Target, the protein with UniProt accession Q0ATU2: MLDKKARIRTSREYRNVFEKGKRLSGRFLIIYYVENALDNNRFGFITNKKIGMAVIRNRIKRQLRAIVREYQGQVKNKHDIVLVARAGIGKSSFEGMEKDYIAIMKKAGLFARNANKID

Starting binder, an antibody Fv: VH: EVQLVESGGGLVQPGGSLRLSCAASGFTVSSNMMNWVRQAPGKGLEWVSIIYRRGSTEYADWAKGRFTISRDNSKNTLYLQMNSLRAEDTAVYYCAREGSPTQYYFDYWGQGTLVTVSS VL: AYDMTQSPSTLSASVGDRVTITCQASQSIDSWLAWYQQKPGKAPKLLIHHASSLESGVPSRFKGSGSGTEFTLTISSLQPDDFATYYCQQHDEYHGTAYTFGGGTKVEIK

Computed backbone of the complex, before any changes:
């Protein structure tokens, strides 16, 4: 479950990640990430209207939150991470989004070294 | 050793149907992402469809509604059901393994099977 | 399409030549690029993944480089076995396709 303290909540927090963070692009997602001063990770989710209608964007946000929740125990702590959905993400399956998340998070070095769900 | 062997290609009239098979050995089909890729005579490579490890599917836009990717895990075999065939579907069809969930490339390919759609 | 622009489309070279093939993406794909070799009547064979990582069993005369939008495949000393068509490949999110291939580069004997 992704609780309140694991969420990026304010515009200032989002801007900090975009301005100071590293960027990595995958097939369906872009991640921005930066170390934080907390003991935990925080996640943010961005969808824009280029992706589709609101019902589609809300579905995608829900799916991305579920993916992040599934793997959150395997993510190295002390990072603020923003997931930005790319325009074509509405055509992906849930497994396609999950694969993309795993691929970009591993490439970014954000998974702990013994993350079993990654293979 | 990994092997992929396609079959089921042949001559078919426009509007007809074919089912292609890809028999796999040396690995388990359901443990990998499996893809179909086609190549029209004298042309380049074009992605057709993927089936993910847990059975989710994705299709190129032009294939949706006409082509169906599936598998039979007891036979370790991948399928492509092609309906409403058109002249532009004439191609060699390859099955290809995408073995790593963290990468976006095809490490093993079958020999291909030729589909000719002609009156 | 989207737009792997691969150049040149055809290249004539002699054994021993150094050849360079270029692949250009319309937007940044970081290092998510693969190179394949295909001989007539045969399936493609993976040469390079992640732009520069050589697949096991591929001769060291093959070298991939680049990131972002521009990538190259270089063969440092062309061998008779290297006359083939070469394709680059990226992931693609724009048209509901998972992957996009470049148009290919045919390397022919001079």
């Amino acid at each position: 479950m992704l609780d309140k303290k694991a969420r990026i909540r304010t515009s200032r927090e989002y801007r900090n990640v975009f301005e100071k963070g590293k960027r990595l692009s995958g097939r369906f997602l872009i991640i921005y990430y930066v170390e934080n001063a907390l003991d935990n990770n925080r996640f943010g989710f961005i969808t824009n209207k280029k992706i589709g209608m609101a019902v589609i964007r809300n579905r995608i946000k829900r799916q991305l939150r579920a993916i992040v929740r599934e793997y959150q125990g395997q993510v190295k702590n002390k990072h603020d991470i923003v997931l930005v959905a790319r325009a074509g993400i509405g055509k992906s399956s849930f497994e396609g989004m999950e694969k993309d998340y795993i691929a970009i998070m591993k490439k970014a070095g954000l998974f702990a070294r013994n993350a079993n769900k990654i293979d | 050793e990994v092997q992929l062997v396609e079959s089921g290609g042949g001559l078919v009239q426009p509007g007809g149907s074919l089912r292609l098979s890809c028999a796999a050995s040396g690995f388990t089909v359901s443990s990998n992402m499996m893809n179909w890729v086609r190549q029209a005579p004298g042309k380049g490579l074009e992605w057709v469809s993927i089936i993910y490890r847990r059975g989710s599917t994705e299709y190129a836009d032009w294939a949706k509604g006409r082509f169906t990717i599936s598998r039979d895990n007891s036979k370790n075999t991948l399928y492509l059901q092609m309906n409403s065939l058109r002249a532009e579907d004439t191609a060699v069809y390859y099955c290809a393994r995408e073995g790593s969930p963290t990468q976006y490339y095809f490490d093993y390919w079958g020999q291909g099977t030729l589909v000719t759609v002609s009156s | 399409a989207y737009d792997m622009t691969q150049s040149p489309s055809t290249l004539s070279a002699s054994v021993g030549d150094r050849v360079t093939i270029t692949c250009q993406a319309s937007q940044s794909i970081d290092s998510w690029l693969a190179w394949y070799q295909q001989k007539p009547g045969k399936a493609p064979k993976l040469l390079i993944h992640h732009a520069s990582s050589l697949e096991s069993g591929v001769p060291s005369r093959f070298k991939g480089s680049g990131s972002g939008t521009e990538f190259t495949l270089t063969i440092s000393s062309l061998q008779p076995d290297d006359f083939a068509t070469y394709y680059c490949q990226q992931h693609d999110e724009y048209h509901g396709t998972a992957y996009t291939f470049g148009g290919g580069t045919k390397v022919e004997i001079k």

Binder residues carry the prefix H: for the heavy chain or L: for the light chain, and target residues have no prefix. Numbering is sequential along each chain and follows no antibody scheme. All structures and effects on binding are computed, and none has been measured experimentally.

The site is largely basic. A target helix presents K99, K106 and K107 along with the acidic E95, E98 and D100, and a neighbouring strand and loop contribute L24 to R27. In the starting model, CDR-H2 gathers around E95 and reaches R27, while CDR-H3 lies against the helix around K99. CDR-L1 spans S25 and K107, and CDR-L3 meets G26, R27 and R86.

## Trial 1: L:H50E

The replacement L:H50E, in CDR-L2, is predicted to destabilize the complex greatly relative to the starting design. The histidine only grazes K107. A glutamate could in principle pair with that lysine, but the variant has no reliably modelled binding mode, so its contacts cannot explain the result. The starting design is kept.

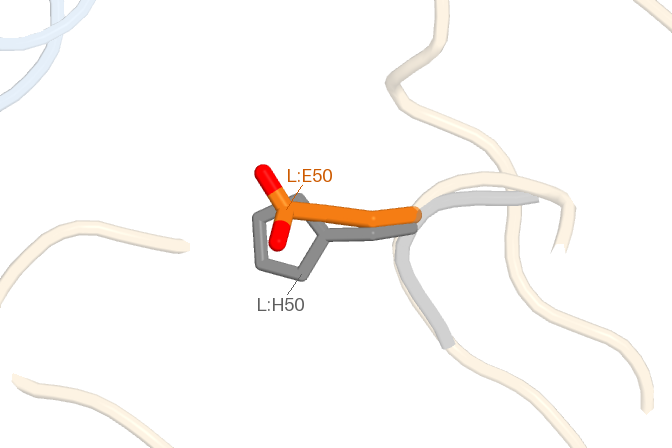
L:H50E, with the old binder laid onto the new pose, the old side chain in gray and the new in orange; target residues, blue in close-ups, are here too distant to be drawn. Throughout, dashed lines are the polar contacts of just the one model drawn; the text follows the consensus of the predictions, so the two can differ.

## Trial 2: H:G55A and L:S31Q

Together, H:G55A in CDR-H2 and L:S31Q in CDR-L1 are predicted to be strongly destabilizing. Beforehand, the backbone of H:G55 hydrogen bonds to E95, and L:S31 hydrogen bonds to K107. Afterwards, the placement of the binder is uncertain. Glycine may allow a turn that alanine strains, or glutamine may be too long for the serine's place, but the effects cannot be separated. Neither replacement is retained.

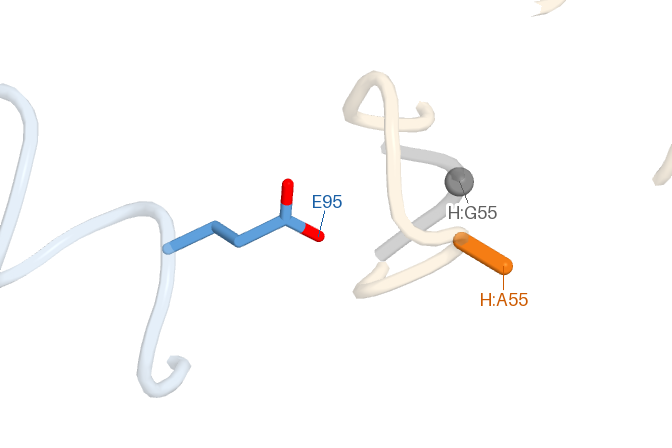
H:G55A, shown with target residue E95.

## Trial 3: L:H50D

L:H50D is predicted to stabilize the complex, and the variant becomes the best design so far. The histidine's marginal contact with K107 gives way to a salt bridge between the aspartate and this helical lysine. Charge alone cannot account for the gain, because glutamate at the same CDR-L2 position fares so poorly. The shorter side chain probably holds its carboxylate at a more suitable distance and angle.

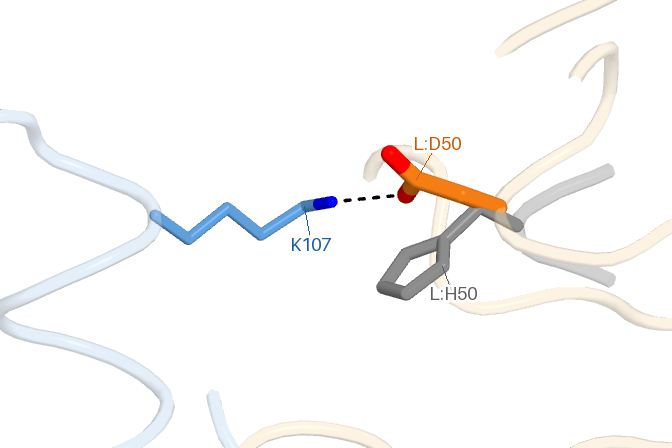
L:H50D, shown with target residue K107.

## Trial 4: H:E58T

A large predicted destabilization follows H:E58T in CDR-H2. The glutamate forms a salt bridge with R27 and hydrogen bonds to S92 and S93, including the S93 backbone. Threonine is shorter and neutral, and the variant cannot be placed on the target with confidence. Loss of the acidic partner for R27 is a plausible cause, and H:E58 stays.

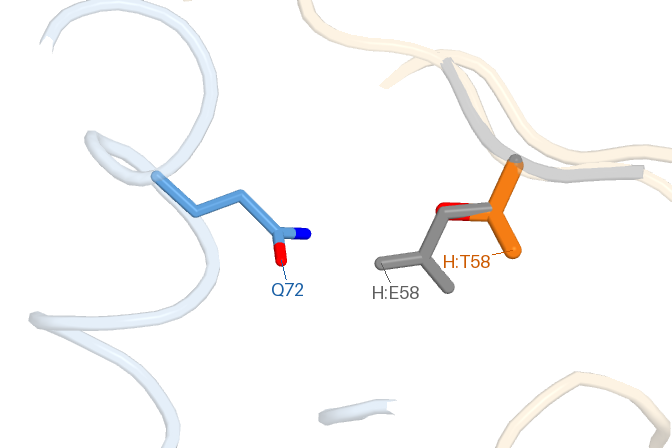
H:E58T and target residue Q72, with the old binder laid onto the new pose.

## Trial 5: L:H91K

In CDR-L3, L:H91K is predicted to destabilize the complex severely. The histidine rests against G26 and R27 in the target loop and hydrogen bonds to the R27 backbone. No dependable pose emerges with lysine, which would bring a flexible, positively charged side chain next to an arginine. Repulsion and poorer packing may both contribute. The replacement is dropped.

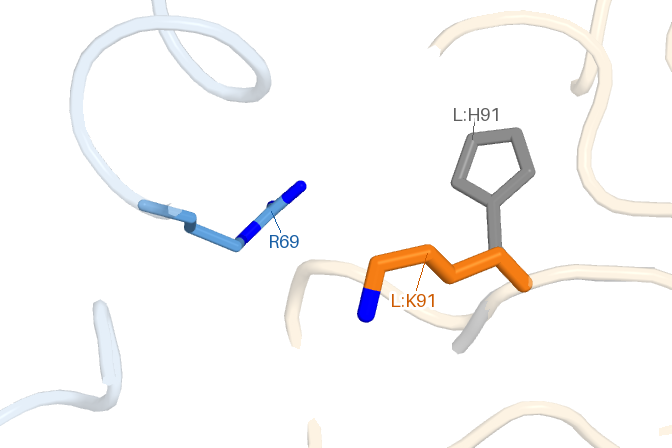
L:H91K and target residue R69, with the old binder laid onto the new pose.

## Trial 6: L:E93Q

With L:E93Q, also in CDR-L3, the complex is predicted to be far less stable. In the best design so far, L:E93 merely brushes R27, and the glutamine variant has no well-defined pose, so these contacts do not explain the size of the loss. The glutamate does pair with R86 in the starting model, which suggests that its charge matters near this basic surface. It is left in place.

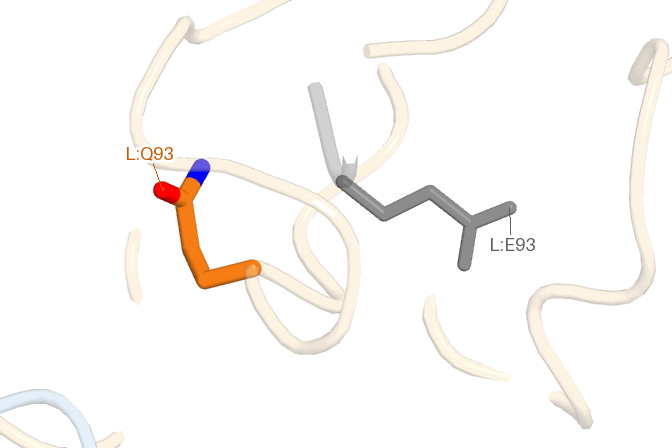
L:E93Q, with the old binder laid onto the new pose and no target residue near enough to be drawn.

## Trial 7: L:D92V

The neighbouring replacement L:D92V is predicted to destabilize the complex greatly. The aspartate makes only a glancing contact with R27. The valine lies against K106 and K107, but the binder now sits differently on the target, so these contacts are not additions to the existing interface. Removing a negative charge near R27, or altering the shape of CDR-L3, may disfavor the original arrangement. L:D92 is retained.

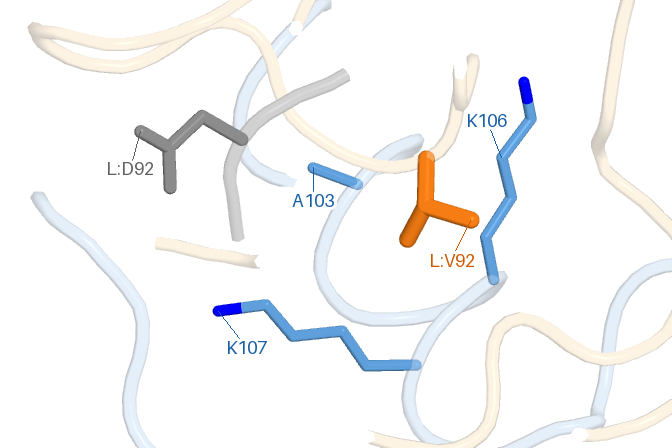
L:D92V and target residues A103, K106 and K107, with the old binder laid onto the new pose.

## Trial 8: L:H91F

The prediction for L:H91F is a more stable complex, and this replacement joins L:H50D in the best design so far. Phenylalanine preserves the packing against G26 and R27 while giving up the histidine's hydrogen bond to the R27 backbone. Taken with the lysine result, this suggests that the position favors a flat, uncharged ring and can do without a hydrogen-bonding group.

Contacts also shift elsewhere. The backbone of L:D92 gains a hydrogen bond to R27, and L:E93 gains hydrogen bonds to the backbone of A87 and G88. Meanwhile, H:E58 loses its hydrogen bonds to S93, and the framework residue H:D61 loses its salt bridge with K91. A better seating of CDR-L3 may outweigh these losses.

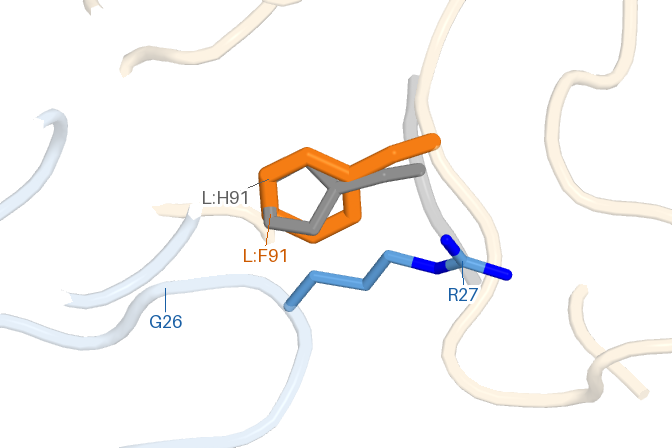
L:H91F, shown with target residues G26 and R27.

## Trial 9: H:R53M, H:P101Q and H:Q103W

Combining H:R53M in CDR-H2 with H:P101Q and H:Q103W in CDR-H3 leaves the predicted stability essentially unchanged. H:R53 and H:P101 touch the target only lightly, whereas H:M53 packs against I118 and H:Q101 hydrogen bonds to K106. At H:103, a backbone hydrogen bond to K99 is exchanged for tryptophan packing against K99, I102 and N116.

Elsewhere, hydrogen bonds form from the H:S100 backbone to N116 and from L:Y99 to K99, and L:E93 settles against R27. However, H:Y52 loses its hydrogen bond to R27, and H:T102 no longer rests on K106. The gains and losses appear to cancel, and the set is not carried forward.

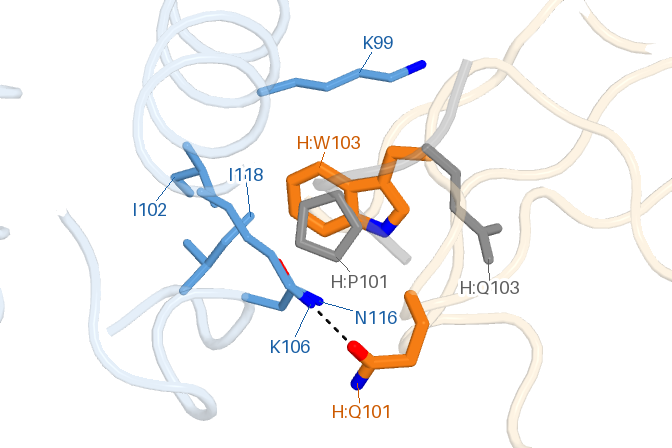
H:Q103W and H:P101Q, shown with target residues K99, I102, K106, N116 and I118.

## Trial 10: H:R54N, H:Q103T and L:E93D

H:R54N in CDR-H2, H:Q103T in CDR-H3 and L:E93D in CDR-L3 are jointly predicted to destabilize the complex by a wide margin. In the best design so far, H:R54 contacts E95 and forms a salt bridge with E98, and the H:Q103 backbone bonds to K99. L:E93 pairs with R86 and bonds to the backbone of A87 and G88.

The variant is modelled on a different surface. H:N54 lies against E70, Y71 and I118, the H:T103 backbone bonds to R62, and L:D93 meets the target's N terminus and pairs with R65. Disrupting the salt bridges to E98 and R86 could weaken the original pose, but no single replacement can be blamed. All three are discarded.

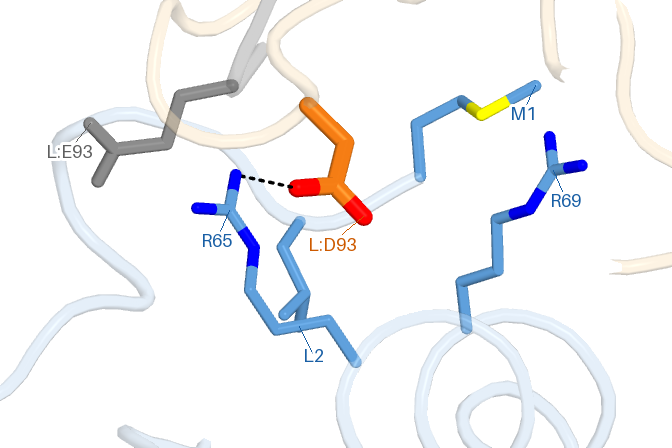
L:E93D and target residues M1, L2, R65 and R69, with the old binder laid onto the new pose.

## Trial 11: H:S56H and L:H95Q

Pairing H:S56H in CDR-H2 with L:H95Q in CDR-L3 sharply lowers the predicted stability. H:S56 fits against E95 and hydrogen bonds to it through both backbone and side chain. L:H95 lies against F28, K91 and S92 and bonds to the backbone of K91 and S92. The variant's pose is unreliable. A ring may be too bulky for the serine's place, although the light-chain change could also contribute. Neither is kept.

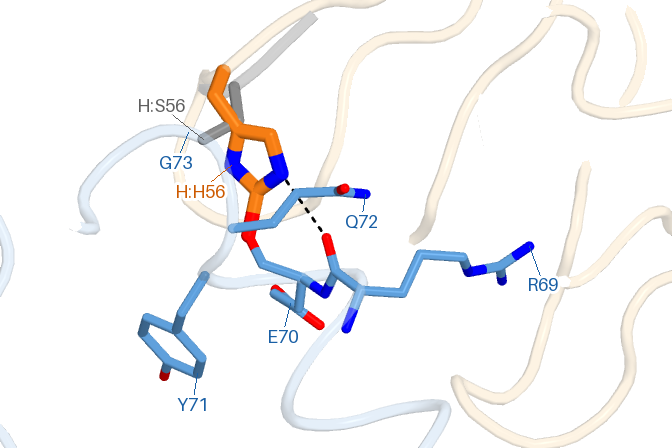
H:S56H and target residues R69 to G73, with the old binder laid onto the new pose.

## Trial 12: H:M33Y, H:Q103W and L:H95S

The combination of H:M33Y in CDR-H1, H:Q103W in CDR-H3 and L:H95S in CDR-L3 is predicted to stabilize the complex slightly. H:Y33 packs against K99, as the methionine does. H:W103 covers K99 and I102 in place of the earlier backbone hydrogen bond. L:S95 gives up the histidine's packing and hydrogen bonds and only skims K91. In addition, H:P101 takes over from H:T102 against K106, and L:Y99 gains a hydrogen bond to K99.

Aromatic rings suit the long aliphatic stem of a lysine, so closer enclosure of K99 may offset the contacts lost at L:95. No replacement is tested alone, however, and H:Q103W also belongs to the neutral set in trial 9. All three enter the best design so far.

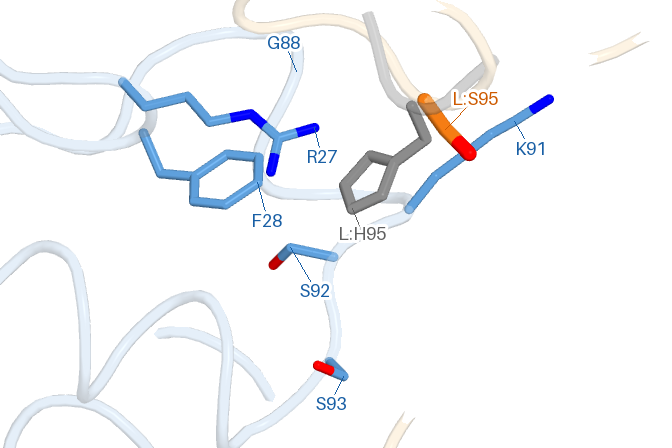
L:H95S, shown with target residues R27, F28, G88, K91, S92 and S93.

## Trial 13: H:S56R

On its own, H:S56R is predicted to destabilize the complex strongly. The serine packs against and hydrogen bonds to E95, whereas the arginine variant has no trustworthy pose, despite offering that glutamate an opposite charge. As with histidine in trial 11, the side chain is probably too large for the close fit of CDR-H2 around E95. H:S56 remains.

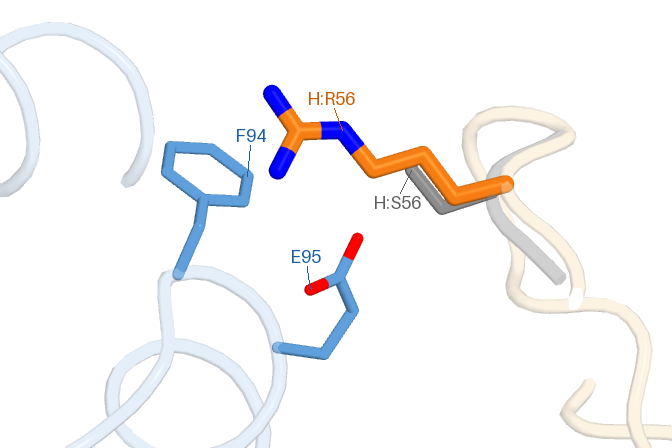
H:S56R and target residues F94 and E95, with the old binder laid onto the new pose.

## Trial 14: H:Y52R

H:Y52R, in CDR-H2, brings a large predicted loss of stability. The tyrosine lies across E95, G96 and K99 on the helix and hydrogen bonds to R27. With arginine, the binding mode is unresolved. The likely costs are the loss of a ring over the small G96 and a new positive charge between R27 and K99. The tyrosine is kept.

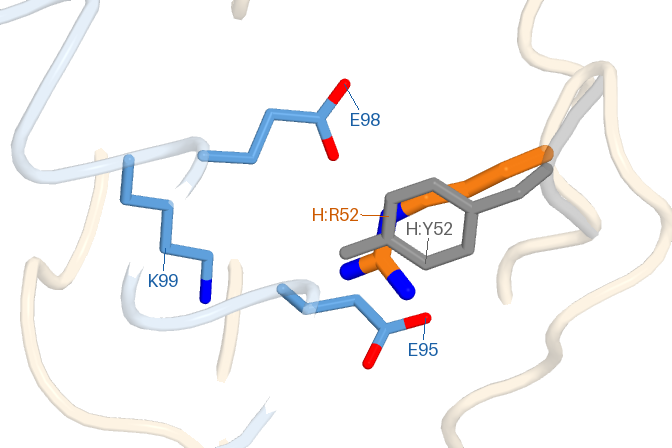
H:Y52R and target residues E95, E98 and K99, with the old binder laid onto the new pose.

## The resulting design

The highest-ranked variant is that of trial 12: VH: EVQLVESGGGLVQPGGSLRLSCAASGFTVSSNYMNWVRQAPGKGLEWVSIIYRRGSTEYADWAKGRFTISRDNSKNTLYLQMNSLRAEDTAVYYCAREGSPTWYYFDYWGQGTLVTVSS VL: AYDMTQSPSTLSASVGDRVTITCQASQSIDSWLAWYQQKPGKAPKLLIHDASSLESGVPSRFKGSGSGTEFTLTISSLQPDDFATYYCQQFDEYSGTAYTFGGGTKVEIK

It carries H:M33Y, H:Q103W, L:H50D, L:H91F and L:H95S. Its interface is modelled with confidence, and the complex is predicted to be far more stable than that of the starting design.

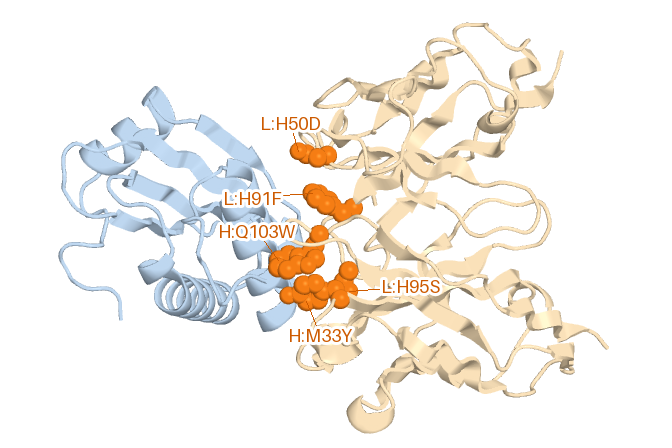
The whole final complex, with the target in pale blue, the binder in pale orange and the side chains that differ from the start as orange spheres.

## What the predictions favor

The predictions favor acidic side chains facing the target's basic residues: L:D50 with K107, H:E58 with R27, L:E93 with R86 and H:E98 with K99. Length matters as well as charge, since L:50 benefits from aspartate but not glutamate. At the acidic part of the helix, H:R54 pairs with E98, while the small H:G55 and H:S56 hydrogen bond to E95.

Aromatic rings supply much of the packing. Single replacements support phenylalanine at L:91, against G26 and R27, and tyrosine at H:52, against the helix. H:Y33 and H:W103 flank K99, but their support is only a slight gain shared with L:H95S. H:Y104 bridges R27 and the helix, and L:W32 bridges S25 and the helix. Like H:E98, these two are never varied, so their importance is inferred from the models.

The changes to avoid, by these predictions, are long cationic side chains at H:52, H:56 and L:91, added bulk where CDR-H2 wraps E95, and removal of the negative charge at H:58, L:92 or L:93.